Mutations in a nanobody modelled against a FeoA-like protein

The target was a bacterial ferrous iron transporter FeoA-like domain-containing protein.

Target sequence: MFGFFRKTKTKQCDRNSLFGAEINKAYTIKSIDDGDKEMVHFLNTLGCYAGESITVVSVLSDTFVISIKDARYSIDSDLAKTVLLN

Starting nanobody, numbered sequentially rather than by an antibody scheme: QVQLVESGGGLVQAGGSLRLSCAASGRKFPFLLMGWYRQAPGKQRELVAAITKDGSTYYGDFVKGRFTISRGNAKNTVYLQMNSLSVEDTAVYYCAASRASPEDISLVPERAYMYWGQGTQVTVSS

Backbone model:
Amino acid sequence: MFGFFRKTKTKQCDRNSLFGAEINKAYTIKSIDDGDKEMVHFLNTLGCYAGESITVVSVLSDTFVISIKDARYSIDSDLAKTVLLN
Amino acid sequence: QVQLVESGGGLVQAGGSLRLSCAASGRKFPFLLMGWYRQAPGKQRELVAAITKDGSTYYGDFVKGRFTISRGNAKNTVYLQMNSLSVEDTAVYYCAASRASPEDISLVPERAYMYWGQGTQVTVSS
């Protein structure tokens, strides 16, 4: 009975992505979810690939401001969900 | 599946005006960045104008106040009003859109736009 309650948590944030990242904390990109190869290629052109450092600078509504390779971009939340973190 | 469709191109006399339109389908949420590019025969494709979701605009130096980019009531529609056209404005005009917007939209390389239209021909006769 006791251990049963310890395992109750939501799985909405089981994927460790930019969507759930702490603001102003640097993370290392683990991978990009490759369900949409066009989207992966686009994120790669911004400098988002495995091993790179990335930080969420701010979040307003559905827009994430990220810092990658010393440049800032606004991206939508669906793109943020595709960037998986270590 | 996102598609961008340009319209409003055609033949116009020098000094005349045209209004280009671009409508996006396949996405309900606004693009963070939309823009117009052009390519004349034998030349590299160049930025004409860009506009962010928040309404900030940037224009290529050759525009010199003659063109105006705007977003329509539909969030993924963009327009280019072109006035005082000259023969040098003859080109294929492409609509482009992105789900990301850099802090300085003048510095985004064209490869960072995710989606491109097929283009519309603008021909300016003397």

All structures and binding outcomes described here came from prediction, and none was measured.

1. The first design made S56→G/R99→N in the starting nanobody, which served as the initial reference. S56 in CDR2 had no lasting target contact, while R99 in CDR3 lay against target M39, D76 and L79 and formed a salt bridge with D76. The pair greatly weakened predicted binding. No reliable pose emerged, so there were no new contacts to read. Losing a long, positive side chain beside an aspartate was a plausible cause, though the glycine may have contributed.

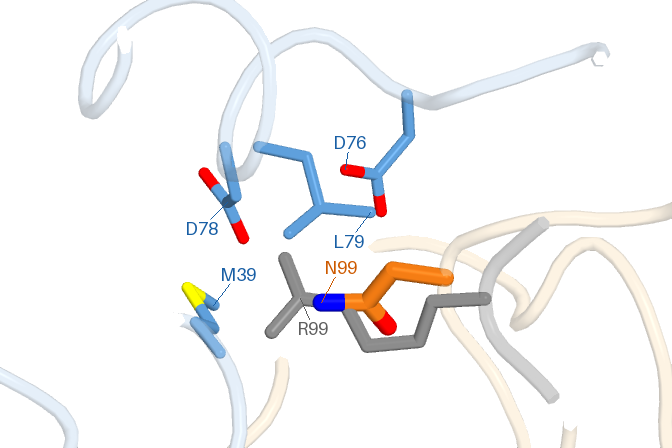
R99→N near target M39, D76, D78 and L79, with the old side chain gray, the new one orange and target residues blue. Throughout, dashed lines are the polar contacts of just the one model drawn; the description keeps to bonds found in a majority of the models.

2. E103→W/M114→Y changed CDR3, where E103 had touched target R72 and shared a backbone hydrogen bond with it, and M114 had rested on target F42. The mutations likely disfavored complex formation. W103 kept the same contacts, and Y114 spread over target E38, H41, F42 and T45, hydrogen-bonding to H41. Binder R27 lost its salt bridge to target D76, but the otherwise broader interface did not explain the decline.

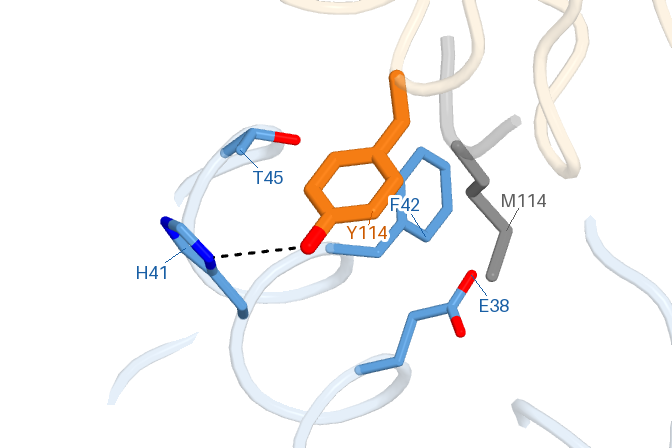
M114→Y beside target E38, H41, F42 and T45.

3. E103→V/A112→M replaced the glutamate beside target R72 and a CDR3 alanine that only grazed target F42. With both applied, predicted binding was enhanced, and this design became the reference. V103 kept the backbone bond and added contact with target Y73, while M112 reached target F42, L46 and Y73. Better coverage of this hydrophobic patch probably helped, through either mutation or both.

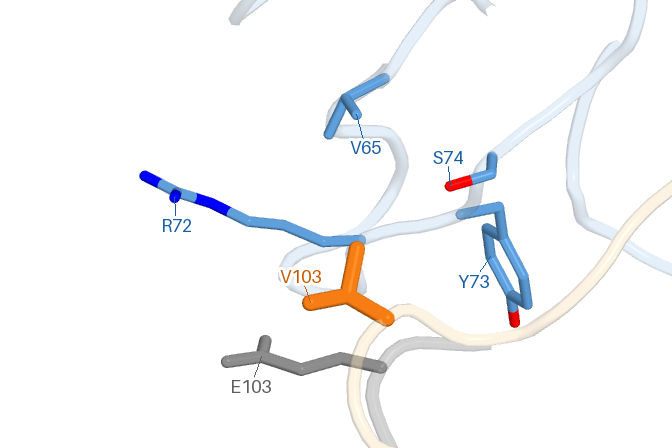
E103→V beside target V65, R72, Y73 and S74.

4. In K28→T/R99→K, the CDR1 lysine had no regular partner, while R99 touched target D76 and L79, holding D76 by a backbone hydrogen bond and a salt bridge. The modelled association seemed to improve, and both mutations were carried forward. K99 kept those interactions, reached target M39 and also bridged to D78. T28 merely brushed target D78, binder F29 settled against it, and binder R27 lost its bridge to D76. Lysine may have fitted the neighboring aspartates better, although it was not tested alone.

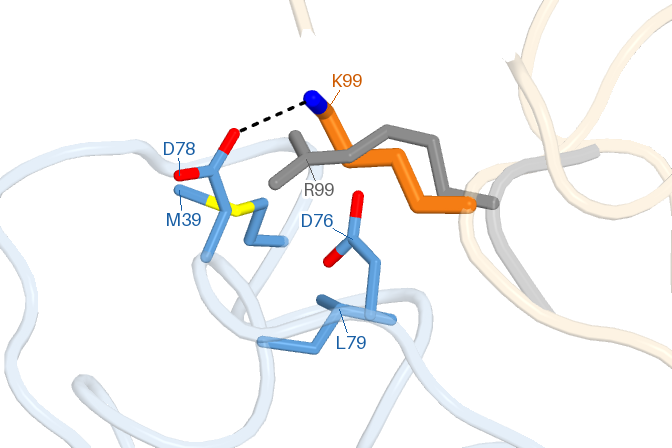
R99→K among target M39, D76, D78 and L79.

5. L32→F/Y115→H altered a CDR1 leucine lying across target S74, I75 and D76 and a CDR3 tyrosine just within reach of target E38. The design was expected to fall far short of the reference in binding. F32 kept the leucine's partners and added target T63, while H115 stayed marginal. The contacts offered no clear reason for so large a drop.

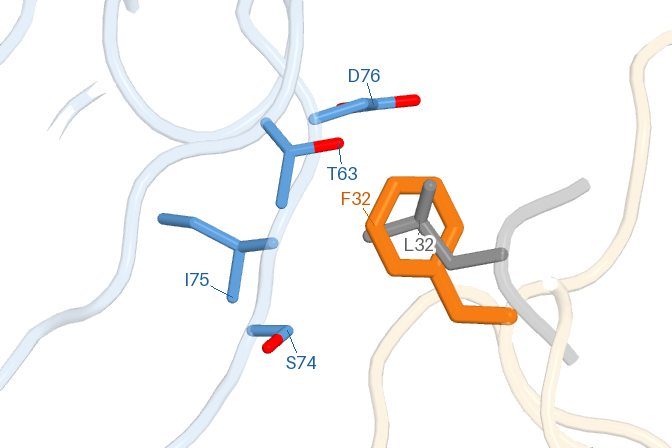
L32→F against target T63, S74, I75 and D76.

6. Next came F29→H/M112→W. F29 in CDR1 had leaned on target D78, and M112 on target F42, L46 and Y73. In the prediction, the pair seemed to hurt binding. W112 met the same residues, but H29 only skimmed target D62 and S77, and binder K99 lost its M39 contact and D76 salt bridge. Either mutation could have unsettled the lysine.

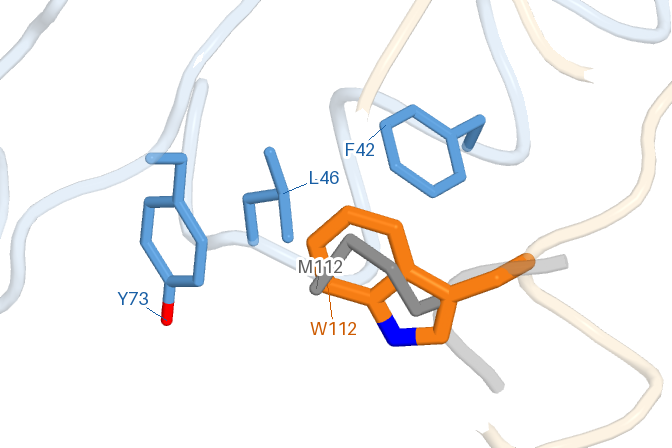
M112→W beside target F42, L46 and Y73.

7. K99→R/V103→L exchanged the lysine bridging target D76 and D78 and the valine lying on target R72 and Y73. This sharply weakened computed binding. R99 kept the backbone bond but formed neither salt bridge and left target M39, while binder R27 paired with D76 again. L103 traded target Y73 for V65. The lost charge pairing at 99 and the altered fit at 103 may both have mattered.

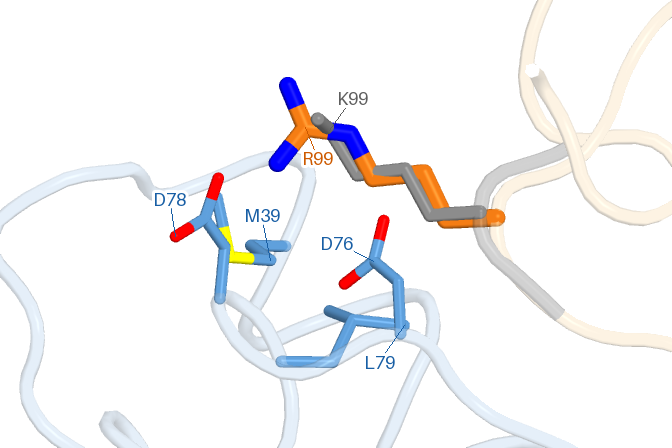
K99→R among target M39, D76, D78 and L79.

8. S98→M/V103→L combined the same change beside target R72 and Y73 with mutation of a CDR3 serine that scarcely reached target F42. It likely disfavored complex formation, and strongly. M98 now pressed on F42, but binder M112 lost that residue and binder M114 lost target M39, suggesting competition for space. L103 touched only target R72. Leucine had now missed Y73 in two poor designs, making it suspect without isolating its effect.

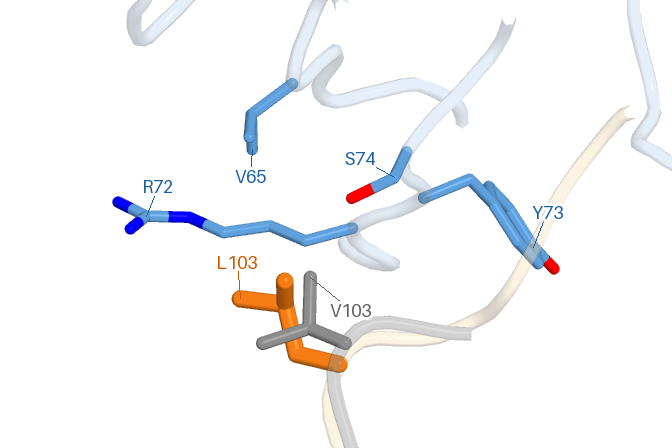
V103→L beside target V65, R72, Y73 and S74.

9. F29→L/M112→R removed the ring against target D78 and the methionine covering target F42, L46 and Y73. With these applied, predicted binding was much reduced. L29 made only glancing contacts, R112 retained just L46, and binder K99 again lost its M39 contact and D76 salt bridge. A charged group probably suited the hydrophobic patch poorly, and new bridges from binder R27 to target D76 and D78 did not compensate.

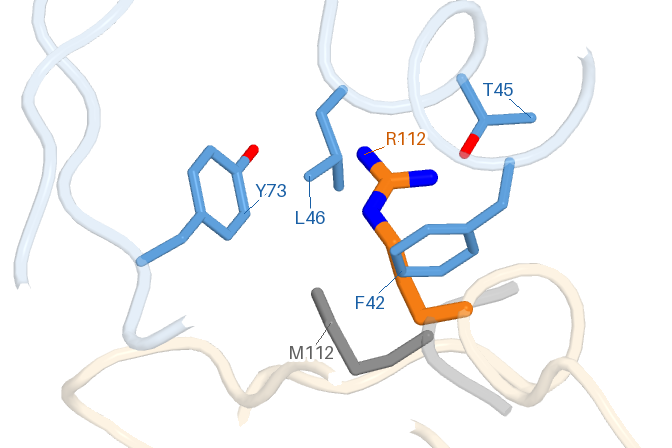
M112→R near target F42, T45, L46 and Y73.

10. K99→V/S101→T changed CDR3 residues whose backbones hydrogen-bonded to a target strand, at D76 and S74 respectively. The design was expected to bind less well than the reference. Both backbone bonds survived, but V99 lost the salt bridges and the contacts with target M39 and L79. Backbone pairing apparently could not make up for the lysine's reach and charge, though a cost from threonine remained possible.

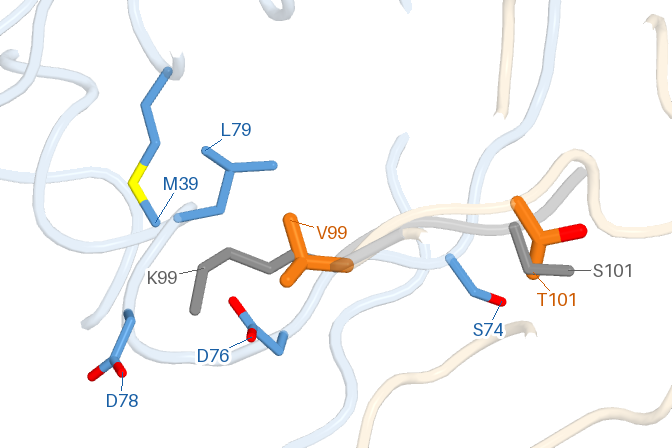
K99→V/S101→T with target M39, S74, D76, D78 and L79.

11. K99→N/M112→I replaced the lysine at the target's aspartates and the methionine on target F42, L46 and Y73. The pair seemed to hurt modelled binding badly. N99 kept the backbone bond and added a hydrogen bond to target D76, but gave up the salt bridges and M39, while I112 missed L46. The shorter reach of both side chains, along with the lost charge, was a likely explanation.

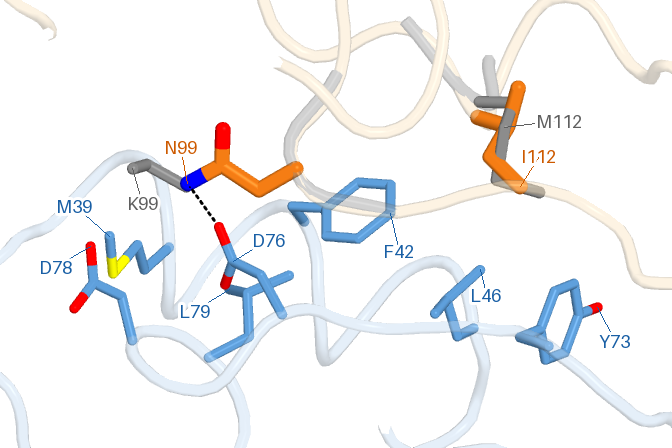
K99→N/M112→I with target M39, F42, L46, Y73, D76, D78 and L79.

12. T52→L/R111→W involved a CDR2 threonine with no persistent target contact and a CDR3 arginine that lightly touched target F42 and T45. The mutations strengthened predicted binding, and the design became the reference. W111 lay against target F42, T45, L46 and Y73, and binder Y115 closed on target E38. L52 still had no partner, so the indole covering the hydrophobic patch was the likelier cause, although an indirect effect of leucine could not be excluded.

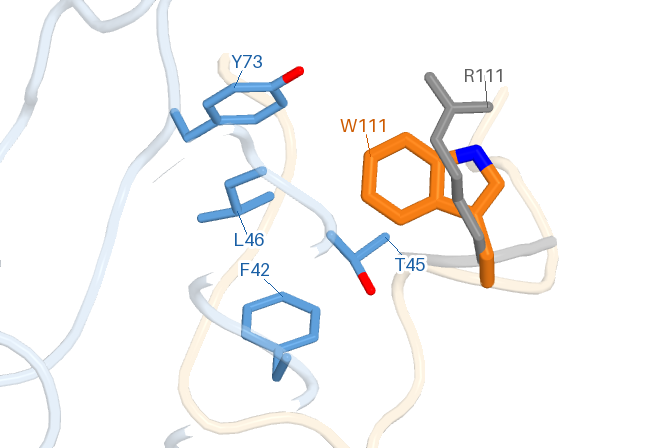
R111→W beside target F42, T45, L46 and Y73.

13. K99→I/A100→L changed neighbors in CDR3. In the new reference, K99 touched target M39, D76 and L79, with a backbone bond to D76 and a salt bridge to D78, and A100 sat against target F42 and I75. The pair likely disfavored complex formation by a wide margin. L100 added target L43, L46 and Y73, but I99 lost both polar interactions, and binder V103, W111 and M112 all shed contacts. The larger residue at 100 may have wedged the loop out of position.

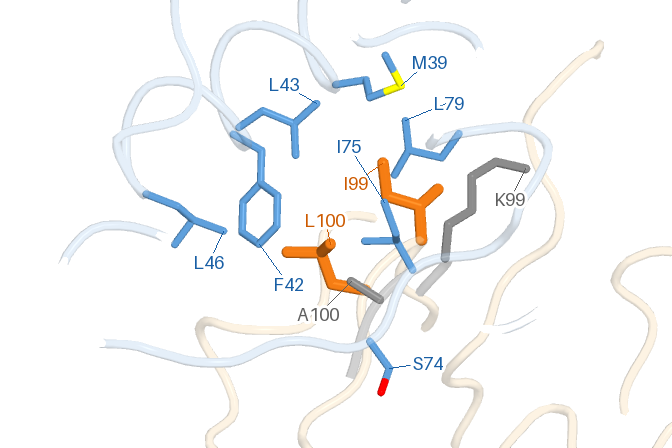
K99→I/A100→L with target M39, F42, L43, L46, S74, I75 and L79.

14. K99→M/A100→L again replaced the lysine at target D76 and D78 and the alanine against F42 and I75. With it applied, binding was predicted to be greatly reduced. M99 touched only target M39, and L100 met L46, Y73 and I75. A long, unbranched side chain at 99 did not preserve the backbone bond here, consistent with crowding by leucine, a need for charge, or both.

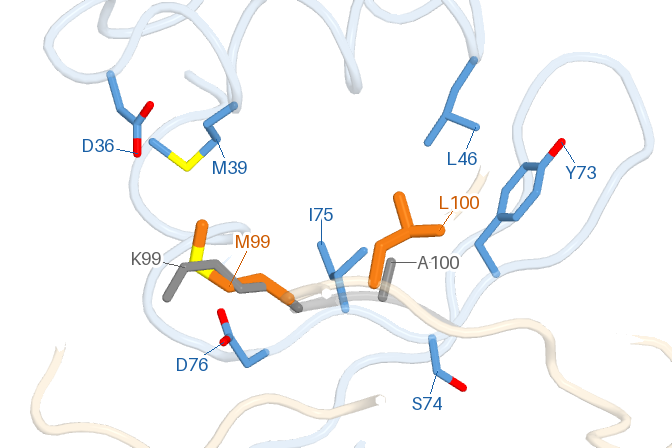
K99→M/A100→L with target D36, M39, L46, Y73, S74, I75 and D76.

15. Y58→N/K99→R changed a CDR2 tyrosine without a stable target contact and the lysine paired with target D78. The computed association seemed to deteriorate. R99 kept the backbone bond but bridged to D76 instead and left target M39, while binder W111 and M112 both came off target F42. Positive charge alone thus appeared insufficient at 99, though the CDR2 mutation may have shared the blame.

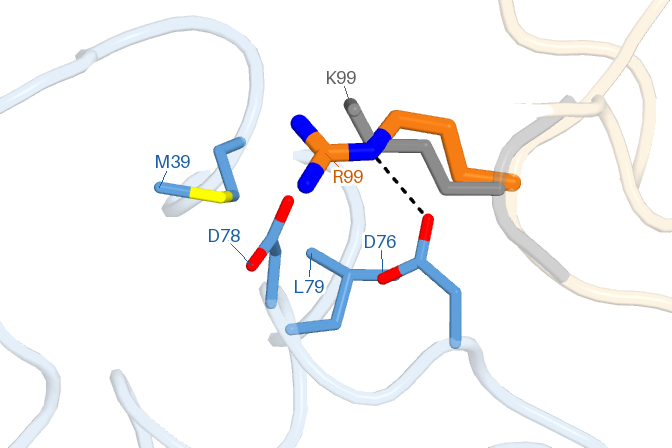
K99→R beside target M39, D76, D78 and L79.

16. A100→L/V103→I enlarged the alanine on target F42 and I75 and the valine on target R72 and Y73. The design was expected to bind far less well than the reference. Both new residues kept those partners and gained others, but the pose shifted. Binder K99 lost its backbone bond to target D76 and paired with target D36. That bond had vanished in every design containing L100, even with lysine retained, which suggested little room at 100.

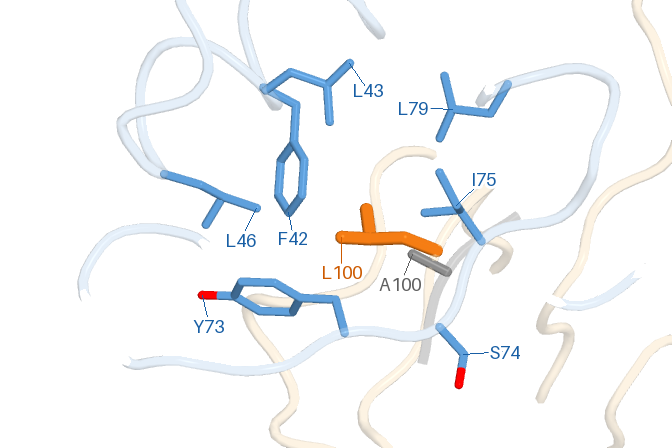
A100→L among target F42, L43, L46, Y73, S74, I75 and L79.

The best design overall was design 12, carrying K28→T/T52→L/R99→K/E103→V/R111→W/A112→M. It was predicted to bind far better than the starting nanobody, and its interface was modelled with confidence.

Final sequence: QVQLVESGGGLVQAGGSLRLSCAASGRTFPFLLMGWYRQAPGKQRELVAAILKDGSTYYGDFVKGRFTISRGNAKNTVYLQMNSLSVEDTAVYYCAASKASPVDISLVPEWMYMYWGQGTQVTVSS

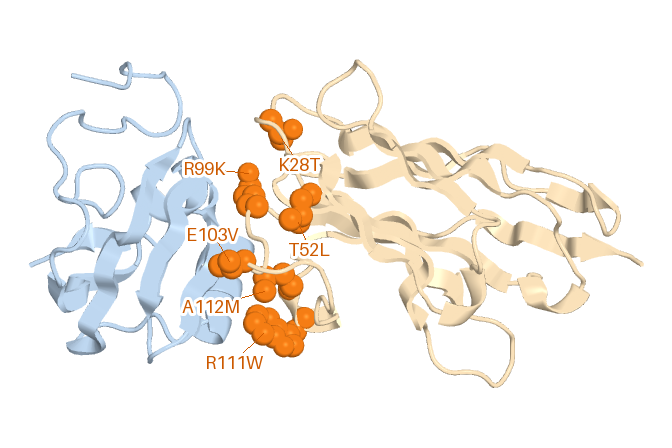
The final complex, with the target pale blue, the binder pale orange and side chains that differ from the start as orange spheres.

The predictions favored a binder whose CDR3 ran along the target's strand, with backbone hydrogen bonds from positions 99 and 101 to target D76 and S74. Since mutations always came in pairs, the side-chain preferences remained inferences. Lysine suited 99, lying against target M39 and L79 while offering its charge to D78. Position 100 appeared to need a small residue such as alanine, and 103 a compact hydrophobic one such as valine against target R72 and Y73. The target's patch of F42, L46 and Y73 favored large nonpolar partners, tryptophan at 111 and flexible methionine at 112, with binder M114 covering target M39, F42 and L79 and binder L32 resting on the strand.

The predictions argued against neutral residues or arginine at 99, leucine at 100 or 103, and arginine at 112, and more tentatively against replacing binder F29 or adding bulk at 32, 98 or 114. Extra contacts did not reliably improve predicted binding, and the favored designs added them while keeping the backbone pairing and a salt bridge from 99.